Interviewer: What is the target, and where does the binder sit?

Designer: It is a bacterial thioredoxin, a small redox protein. The site is built mostly from loops, with parts of helices and a strand, and the binder is a helical miniprotein of 63 residues. All structures and binding effects here are computed predictions, not experimental measurements.

Interviewer: The target sequence is: MASDAVLEITDDNFEAEVLQSDQPVLVDFWAEWCMPCKMLAPVIEELAGDFAGKVKVGKLDTHSNLDTAVKYGIQAIPTVILFSGGQEARKFVGITSKEDMAAALEESASV

The starting binder is: DLIKIIEEMIEELDRMRDEALKELDNMDIKDKKEKRRMRYKIRLFFETAKLFLKEILKKLKAQ

Computed backbone of the complex, before any changes:
Amino acid sequence: MASDAVLEITDDNFEAEVLQSDQPVLVDFWAEWCMPCKMLAPVIEELAGDFAGKVKVGKLDTHSNLDTAVKYGIQAIPTVILFSGGQEARKFVGITSKEDMAAALEESASV
Amino acid sequence: DLIKIIEEMIEELDRMRDEALKELDNMDIKDKKEKRRMRYKIRLFFETAKLFLKEILKKLKAQ
Repeated sequence: MASDAVLEITDDNFEAEVLQSDQPVLVDFWAEWCMPCKMLAPVIEELAGDFAGKVKVGKLDTHSNLDTAVKYGIQAIPTVILFSGGQEARKFVGITSKEDMAAALEESASV
Repeated sequence: DLIKIIEEMIEELDRMRDEALKELDNMDIKDKKEKRRMRYKIRLFFETAKLFLKEILKKLKAQ
């Protein structure tokens, strides 16, 4: 489900792509068995396009990247975390509206 | 009614999780890191299932 607008984030690249990013980074934690995650995926794609150049948007498959999922306490999916300055700024658990996530991204991009 | 059925399904998910964890503990898996990863995956699955049912329940109660 990855596209050119949505970065594949893994245990190996999390530090460089998320924690050391100059931009805010929205990370969608998901798994193939998770139908609500698949329902959220188009919304994540839209946000990536809408905020291109302002916010980095990525997806992390919890099945193959357990170390990061455990480190950030992911207990249910989908969970979407907004990172800013290498720190967790916002956390969305379950299906969250595009509007709520977009509002958080606007706030992060403007400061 | 439907609300009561969903509440009972949530309780059954907890019992199913506990049974799955017990079955994992009874398996002869010598790699402790692998066993911890399997436990985490089991918990993630059942907590995700409960989250979905709880969201349905919240919508039903809001009507």

How do they meet?

Designer: Through the binder's second helix. Its Arg37 forms a salt bridge with target Asp67 and, like Lys41, rests against target Leu66. Binder Tyr40, Leu44, Phe45 and Thr48 follow along the interface, and then Leu51 and Phe52 reach target Val93 and Pro36, respectively.

Interviewer: The first step mutates binder Tyr40 to Gln and Lys41 to Phe. What happens?

Designer: It scores far below the start. Tyr40 lies against target Leu66, Ala69 and Val70 and hydrogen-bonds to the Ile74 backbone, whereas the variant cannot be placed reliably. Losing that ring may matter, but Lys41 changes too.

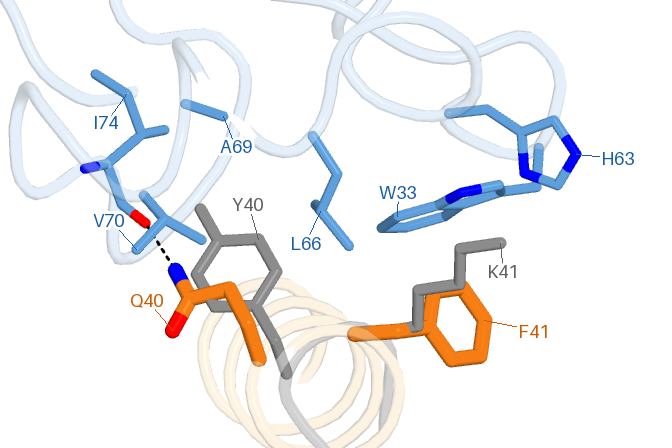
Binder Tyr40 to Gln and Lys41 to Phe, with old side chains gray, new ones orange, and target residues including Leu66, Val70 and Ile74 blue. The close-ups each come from a single predicted structure, whose polar contacts are dashed; the text goes by what most predictions agree on, which may be fewer bonds.

Interviewer: And Lys41 to Phe with Phe45 to Val?

Designer: That underperforms the start in silico. Position 41 trades target Leu66 for Thr62 and His63, while valine keeps Phe45's contact with target Trp33. Binder Arg37 also loses its salt bridge, which may contribute.

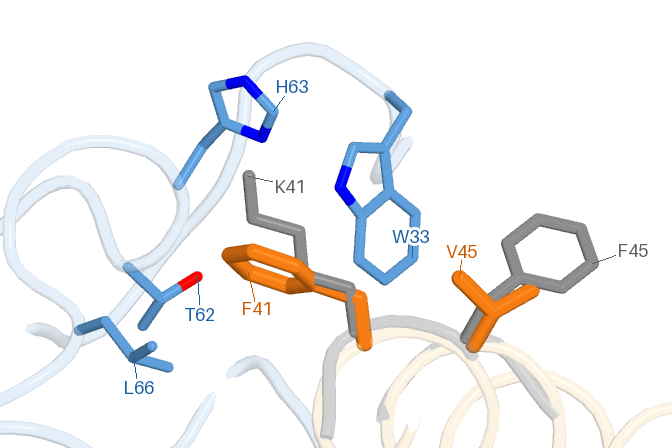
Binder Lys41 to Phe and Phe45 to Val, with target Trp33, Thr62, His63 and Leu66.

Interviewer: What about Leu2 to Met?

Designer: It scores level with the start, which stays in place. Neither side chain at this first-helix position makes lasting contact with the target.

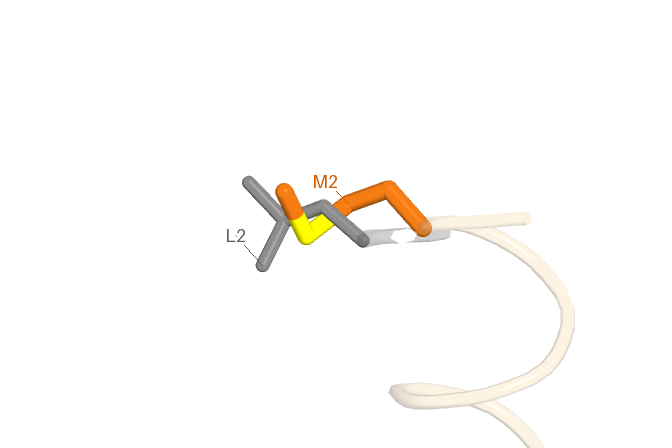
Binder Leu2 to Met, with no target residue near enough to draw.

Interviewer: How does Thr48 to Val fare?

Designer: It is predicted to be severely damaging. Threonine nestles against target Trp33 and Ile77 and hydrogen-bonds to the Ile77 backbone; with valine, no dependable binding arrangement emerges. Valine has nearly the same shape but no hydroxyl, suggesting that the hydrogen bond matters.

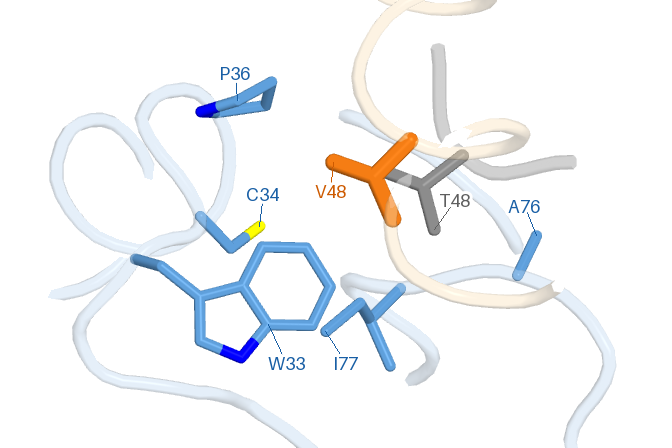
Binder Thr48 to Val, with target Trp33, Pro36 and Ile77.

Interviewer: Next comes Phe45 to Asp with Glu47 to Trp.

Designer: The pair scores far below the start, and its placement is uncertain. Glu47 originally only grazes target Gln75 and Ala76. A charge replacing the ring beside target Trp33 could be costly, as could the added bulk at 47.

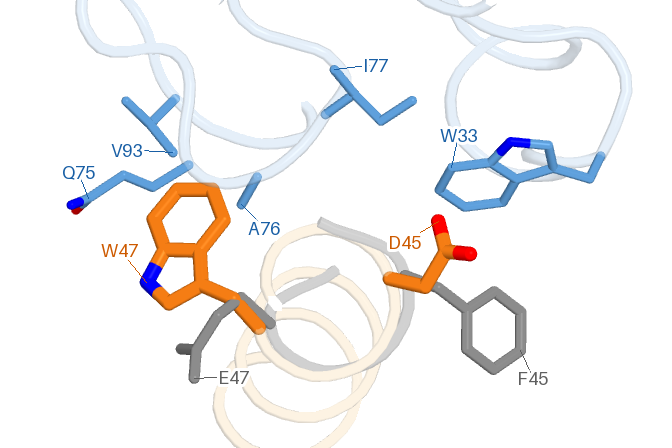
Binder Phe45 to Asp and Glu47 to Trp, overlaid on the earlier design's pose, with target Trp33, Gln75 and Ala76.

Interviewer: And Arg43 to Val with Phe45 to Leu?

Designer: This underperforms heavily in silico. Position 43 still brushes target Gln75, and 45 still meets target Trp33, but binder Leu44 loses target Ile74. These modest changes don't readily explain so large a drop.

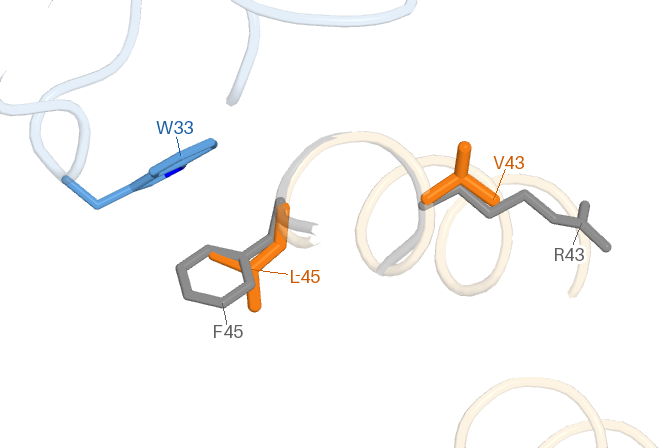
Binder Arg43 to Val and Phe45 to Leu, with target Trp33.

Interviewer: What does Leu44 to Ile with Glu47 to Arg do?

Designer: It scores below the start. Leucine spans target Trp33 and the loop from Ile74 to Ile77, but isoleucine loses Trp33 and Ile77. Arg47 settles against target Gln75. Branching nearer the backbone may fit less well at 44, though that mutation isn't isolated.

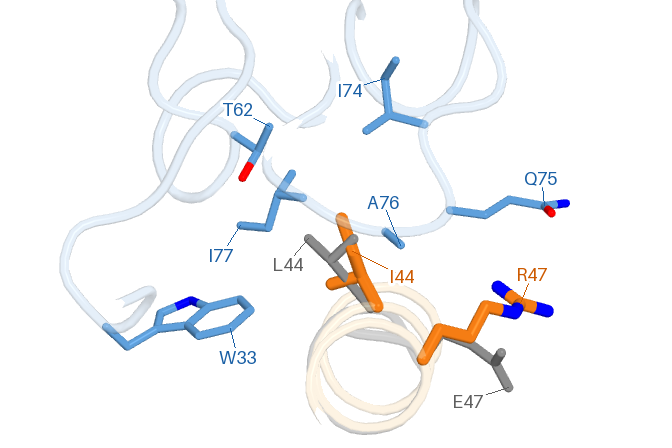
Binder Leu44 to Ile and Glu47 to Arg, with target Trp33 and Ile74 through Ile77.

Interviewer: How about Arg37 to Lys with Glu55 to Arg?

Designer: Together they are predicted to be damaging. Glu55 only skims target Gly94 and Ile95, while Arg55 hydrogen-bonds to the target's Val93 backbone. Lys37 keeps target Leu66 but loses the Asp67 salt bridge, possibly outweighing that gain.

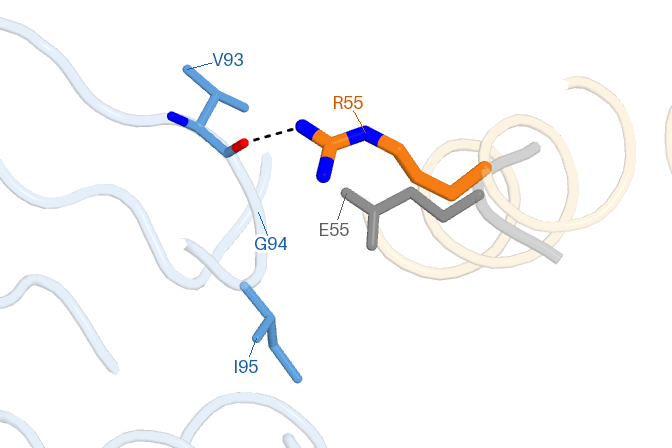
Binder Glu55 to Arg, with target Val93, Gly94 and Ile95.

Interviewer: And Arg37 to Lys with Phe45 to Ala?

Designer: That also scores below the start. The salt bridge disappears again, and alanine hardly reaches target Trp33. Either loss could count, but positive charge alone seems insufficient for the bridge, perhaps because lysine lacks arginine's reach and forked tip.

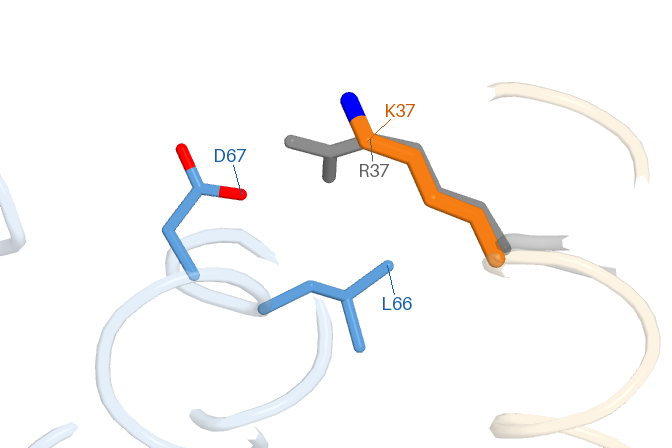
Binder Arg37 to Lys, with target Leu66 and Asp67.

Interviewer: What happens with Thr48 to Ser?

Designer: It outperforms the start in silico and becomes the best design so far. Serine preserves the contacts with target Trp33 and Ile77, including the backbone hydrogen bond. The contacts don't explain the gain, though shedding a methyl group may let the hydroxyl sit more comfortably.

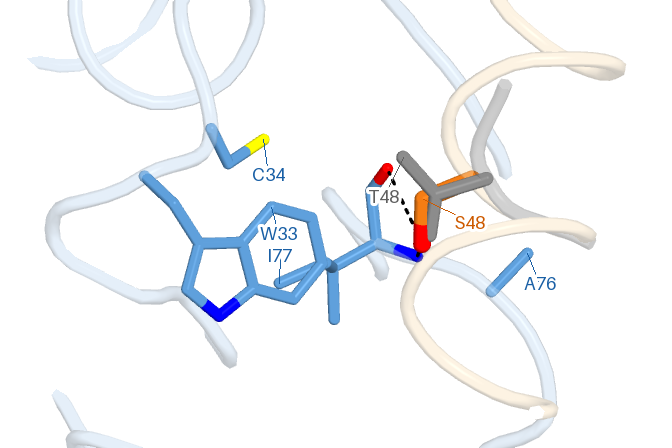
Binder Thr48 to Ser, with target Trp33, Ala76 and Ile77.

Interviewer: From that design, what about Ser48 to Trp?

Designer: It scores far below the serine version, with no trustworthy pose. Tryptophan removes the hydroxyl that bonds to target Ile77 and probably crowds the site. Across these variants, position 48 appears to favor a small hydroxyl-bearing residue.

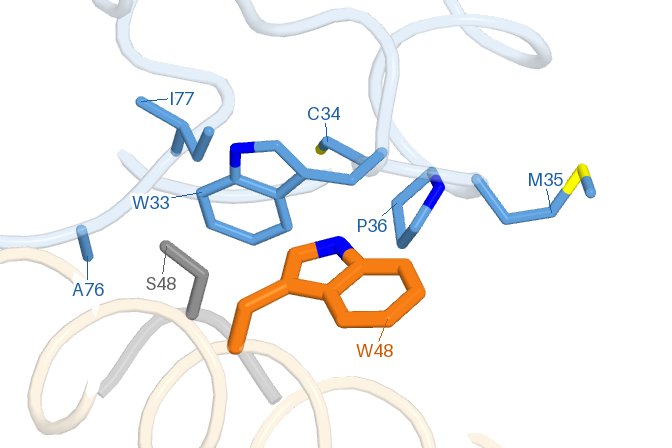
Binder Ser48 to Trp, with target Trp33, Pro36 and Ile77.

Interviewer: The next step is Tyr40 to Glu with Leu44 to Ile.

Designer: The prediction is strongly damaging. Glu40 retains target Leu66 and Val70 but loses Ala69 and the Ile74 hydrogen bond. Ile44 keeps target Trp33 but gives up Ile74, Gln75 and Ala76. A charge on a hydrophobic patch and reduced packing against the loop could both contribute.

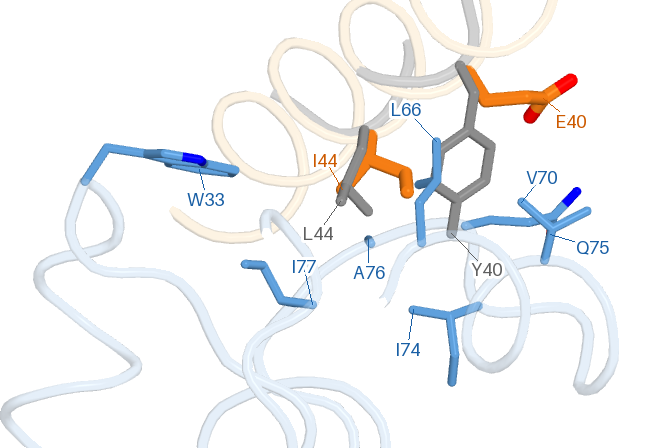
Binder Tyr40 to Glu and Leu44 to Ile, with target Trp33, Leu66, Val70 and Ile74.

Interviewer: And Leu51 to Val with Phe52 to Arg?

Designer: They are predicted to be tolerated, roughly matching the best design so far, and aren't kept. Leucine's packing against target Ala76, Val93 and Gly94 fades to a light touch with valine. Arg52 still meets target Pro36, and binder Ser48 gains target Ala76, perhaps compensating.

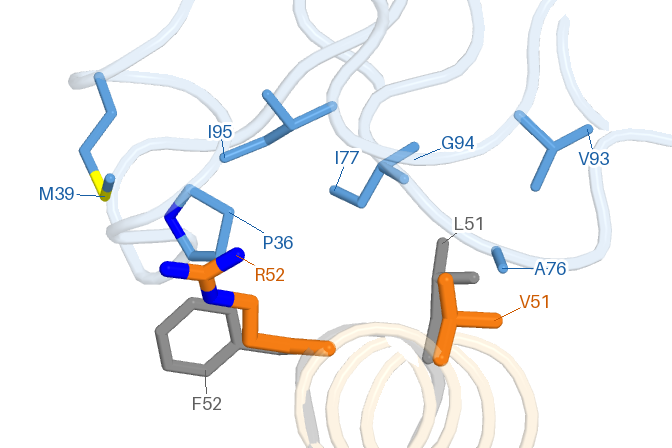
Binder Leu51 to Val and Phe52 to Arg, with target Pro36, Ala76, Val93 and Gly94.

Interviewer: What does Lys4 to Glu do?

Designer: It scores about the same and isn't carried forward. The charge reverses, but this first-helix position has no persistent target contact before or after.

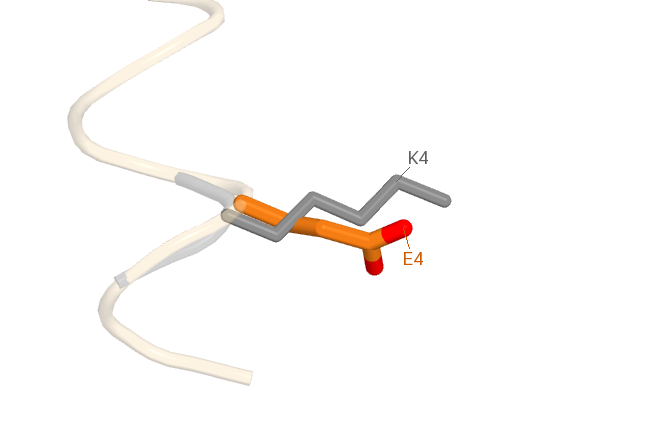
Binder Lys4 to Glu, with no target residue near enough to draw.

Interviewer: How about Leu21 to Val with Glu55 to Gln?

Designer: The pair is predicted to be advantageous, and both join Ser48 in the best design so far. Where Glu55 only grazes target Val93, glutamine lies against target Gly94 and Ile95 and hydrogen-bonds to the Ile95 backbone. Its neutral amide can donate as well as accept, which may suit exposed backbone. Position 21, in the first helix, has no steady target contact either way, but its contribution can't be excluded.

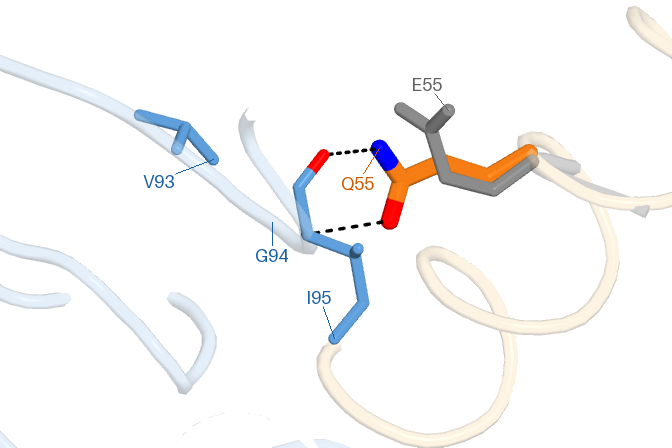
Binder Glu55 to Gln, with target Val93, Gly94 and Ile95.

Interviewer: And Arg37 to Leu with Glu47 to Leu?

Designer: It scores far below the best design so far, and no reliable complex is predicted. Leucine cannot form Arg37's salt bridge to target Asp67. That seems the likelier cost, since Glu47 only brushes target Gln75 and Ala76, but the effects aren't separated.

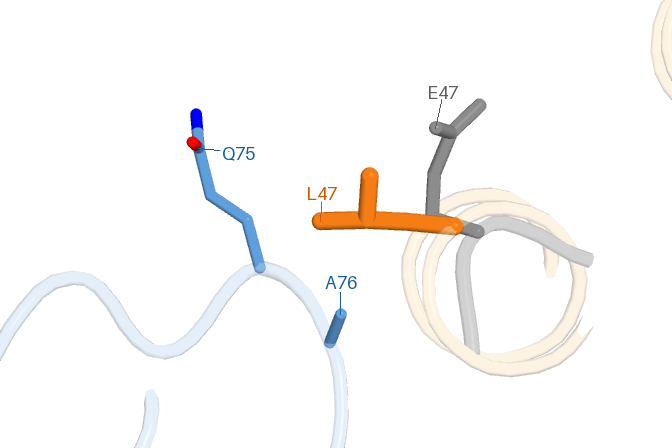
Binder Glu47 to Leu, overlaid on the earlier design's pose, with target Gln75 and Ala76.

Interviewer: Which design is best overall?

Designer: The one carrying Leu21 to Val, Thr48 to Ser and Glu55 to Gln. It scores far above the start, with a confidently predicted interface.

Its sequence is: DLIKIIEEMIEELDRMRDEAVKELDNMDIKDKKEKRRMRYKIRLFFESAKLFLKQILKKLKAQ

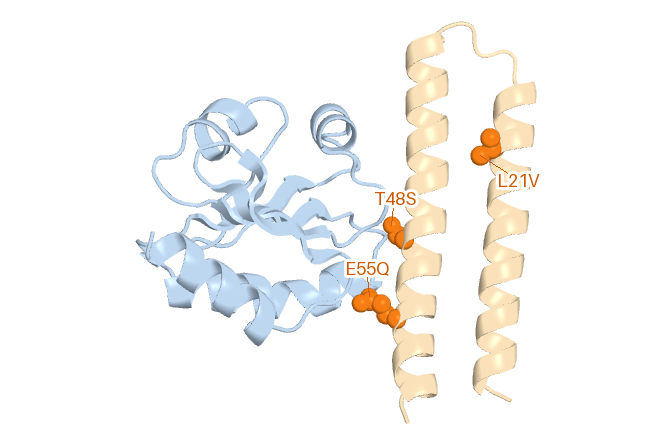
The final complex, with the target pale blue, the binder pale orange, and side chains differing from the start as orange spheres.

Interviewer: What does this target want from a binder?

Designer: The predictions favor a helix face combining hydrophobic packing with hydrogen bonds to the target's loop backbone. The clearest preference is a small hydroxyl at binder position 48, facing target Ile77, with serine ahead of threonine.

Paired mutations support the rest less directly: arginine at 37 for target Asp67, tyrosine at 40 for the hydrophobic patch and target Ile74 backbone, leucine at 44 and phenylalanine at 45 around target Trp33, and glutamine at 55 for the target Ile95 backbone. Binder positions 2, 4, 51 and 52 accept the changes tried.

The predictions argue against losing the hydroxyl or adding bulk at 48, giving up the salt bridge at 37, reshaping Leu44, or replacing the aromatic rings at 40 and 45.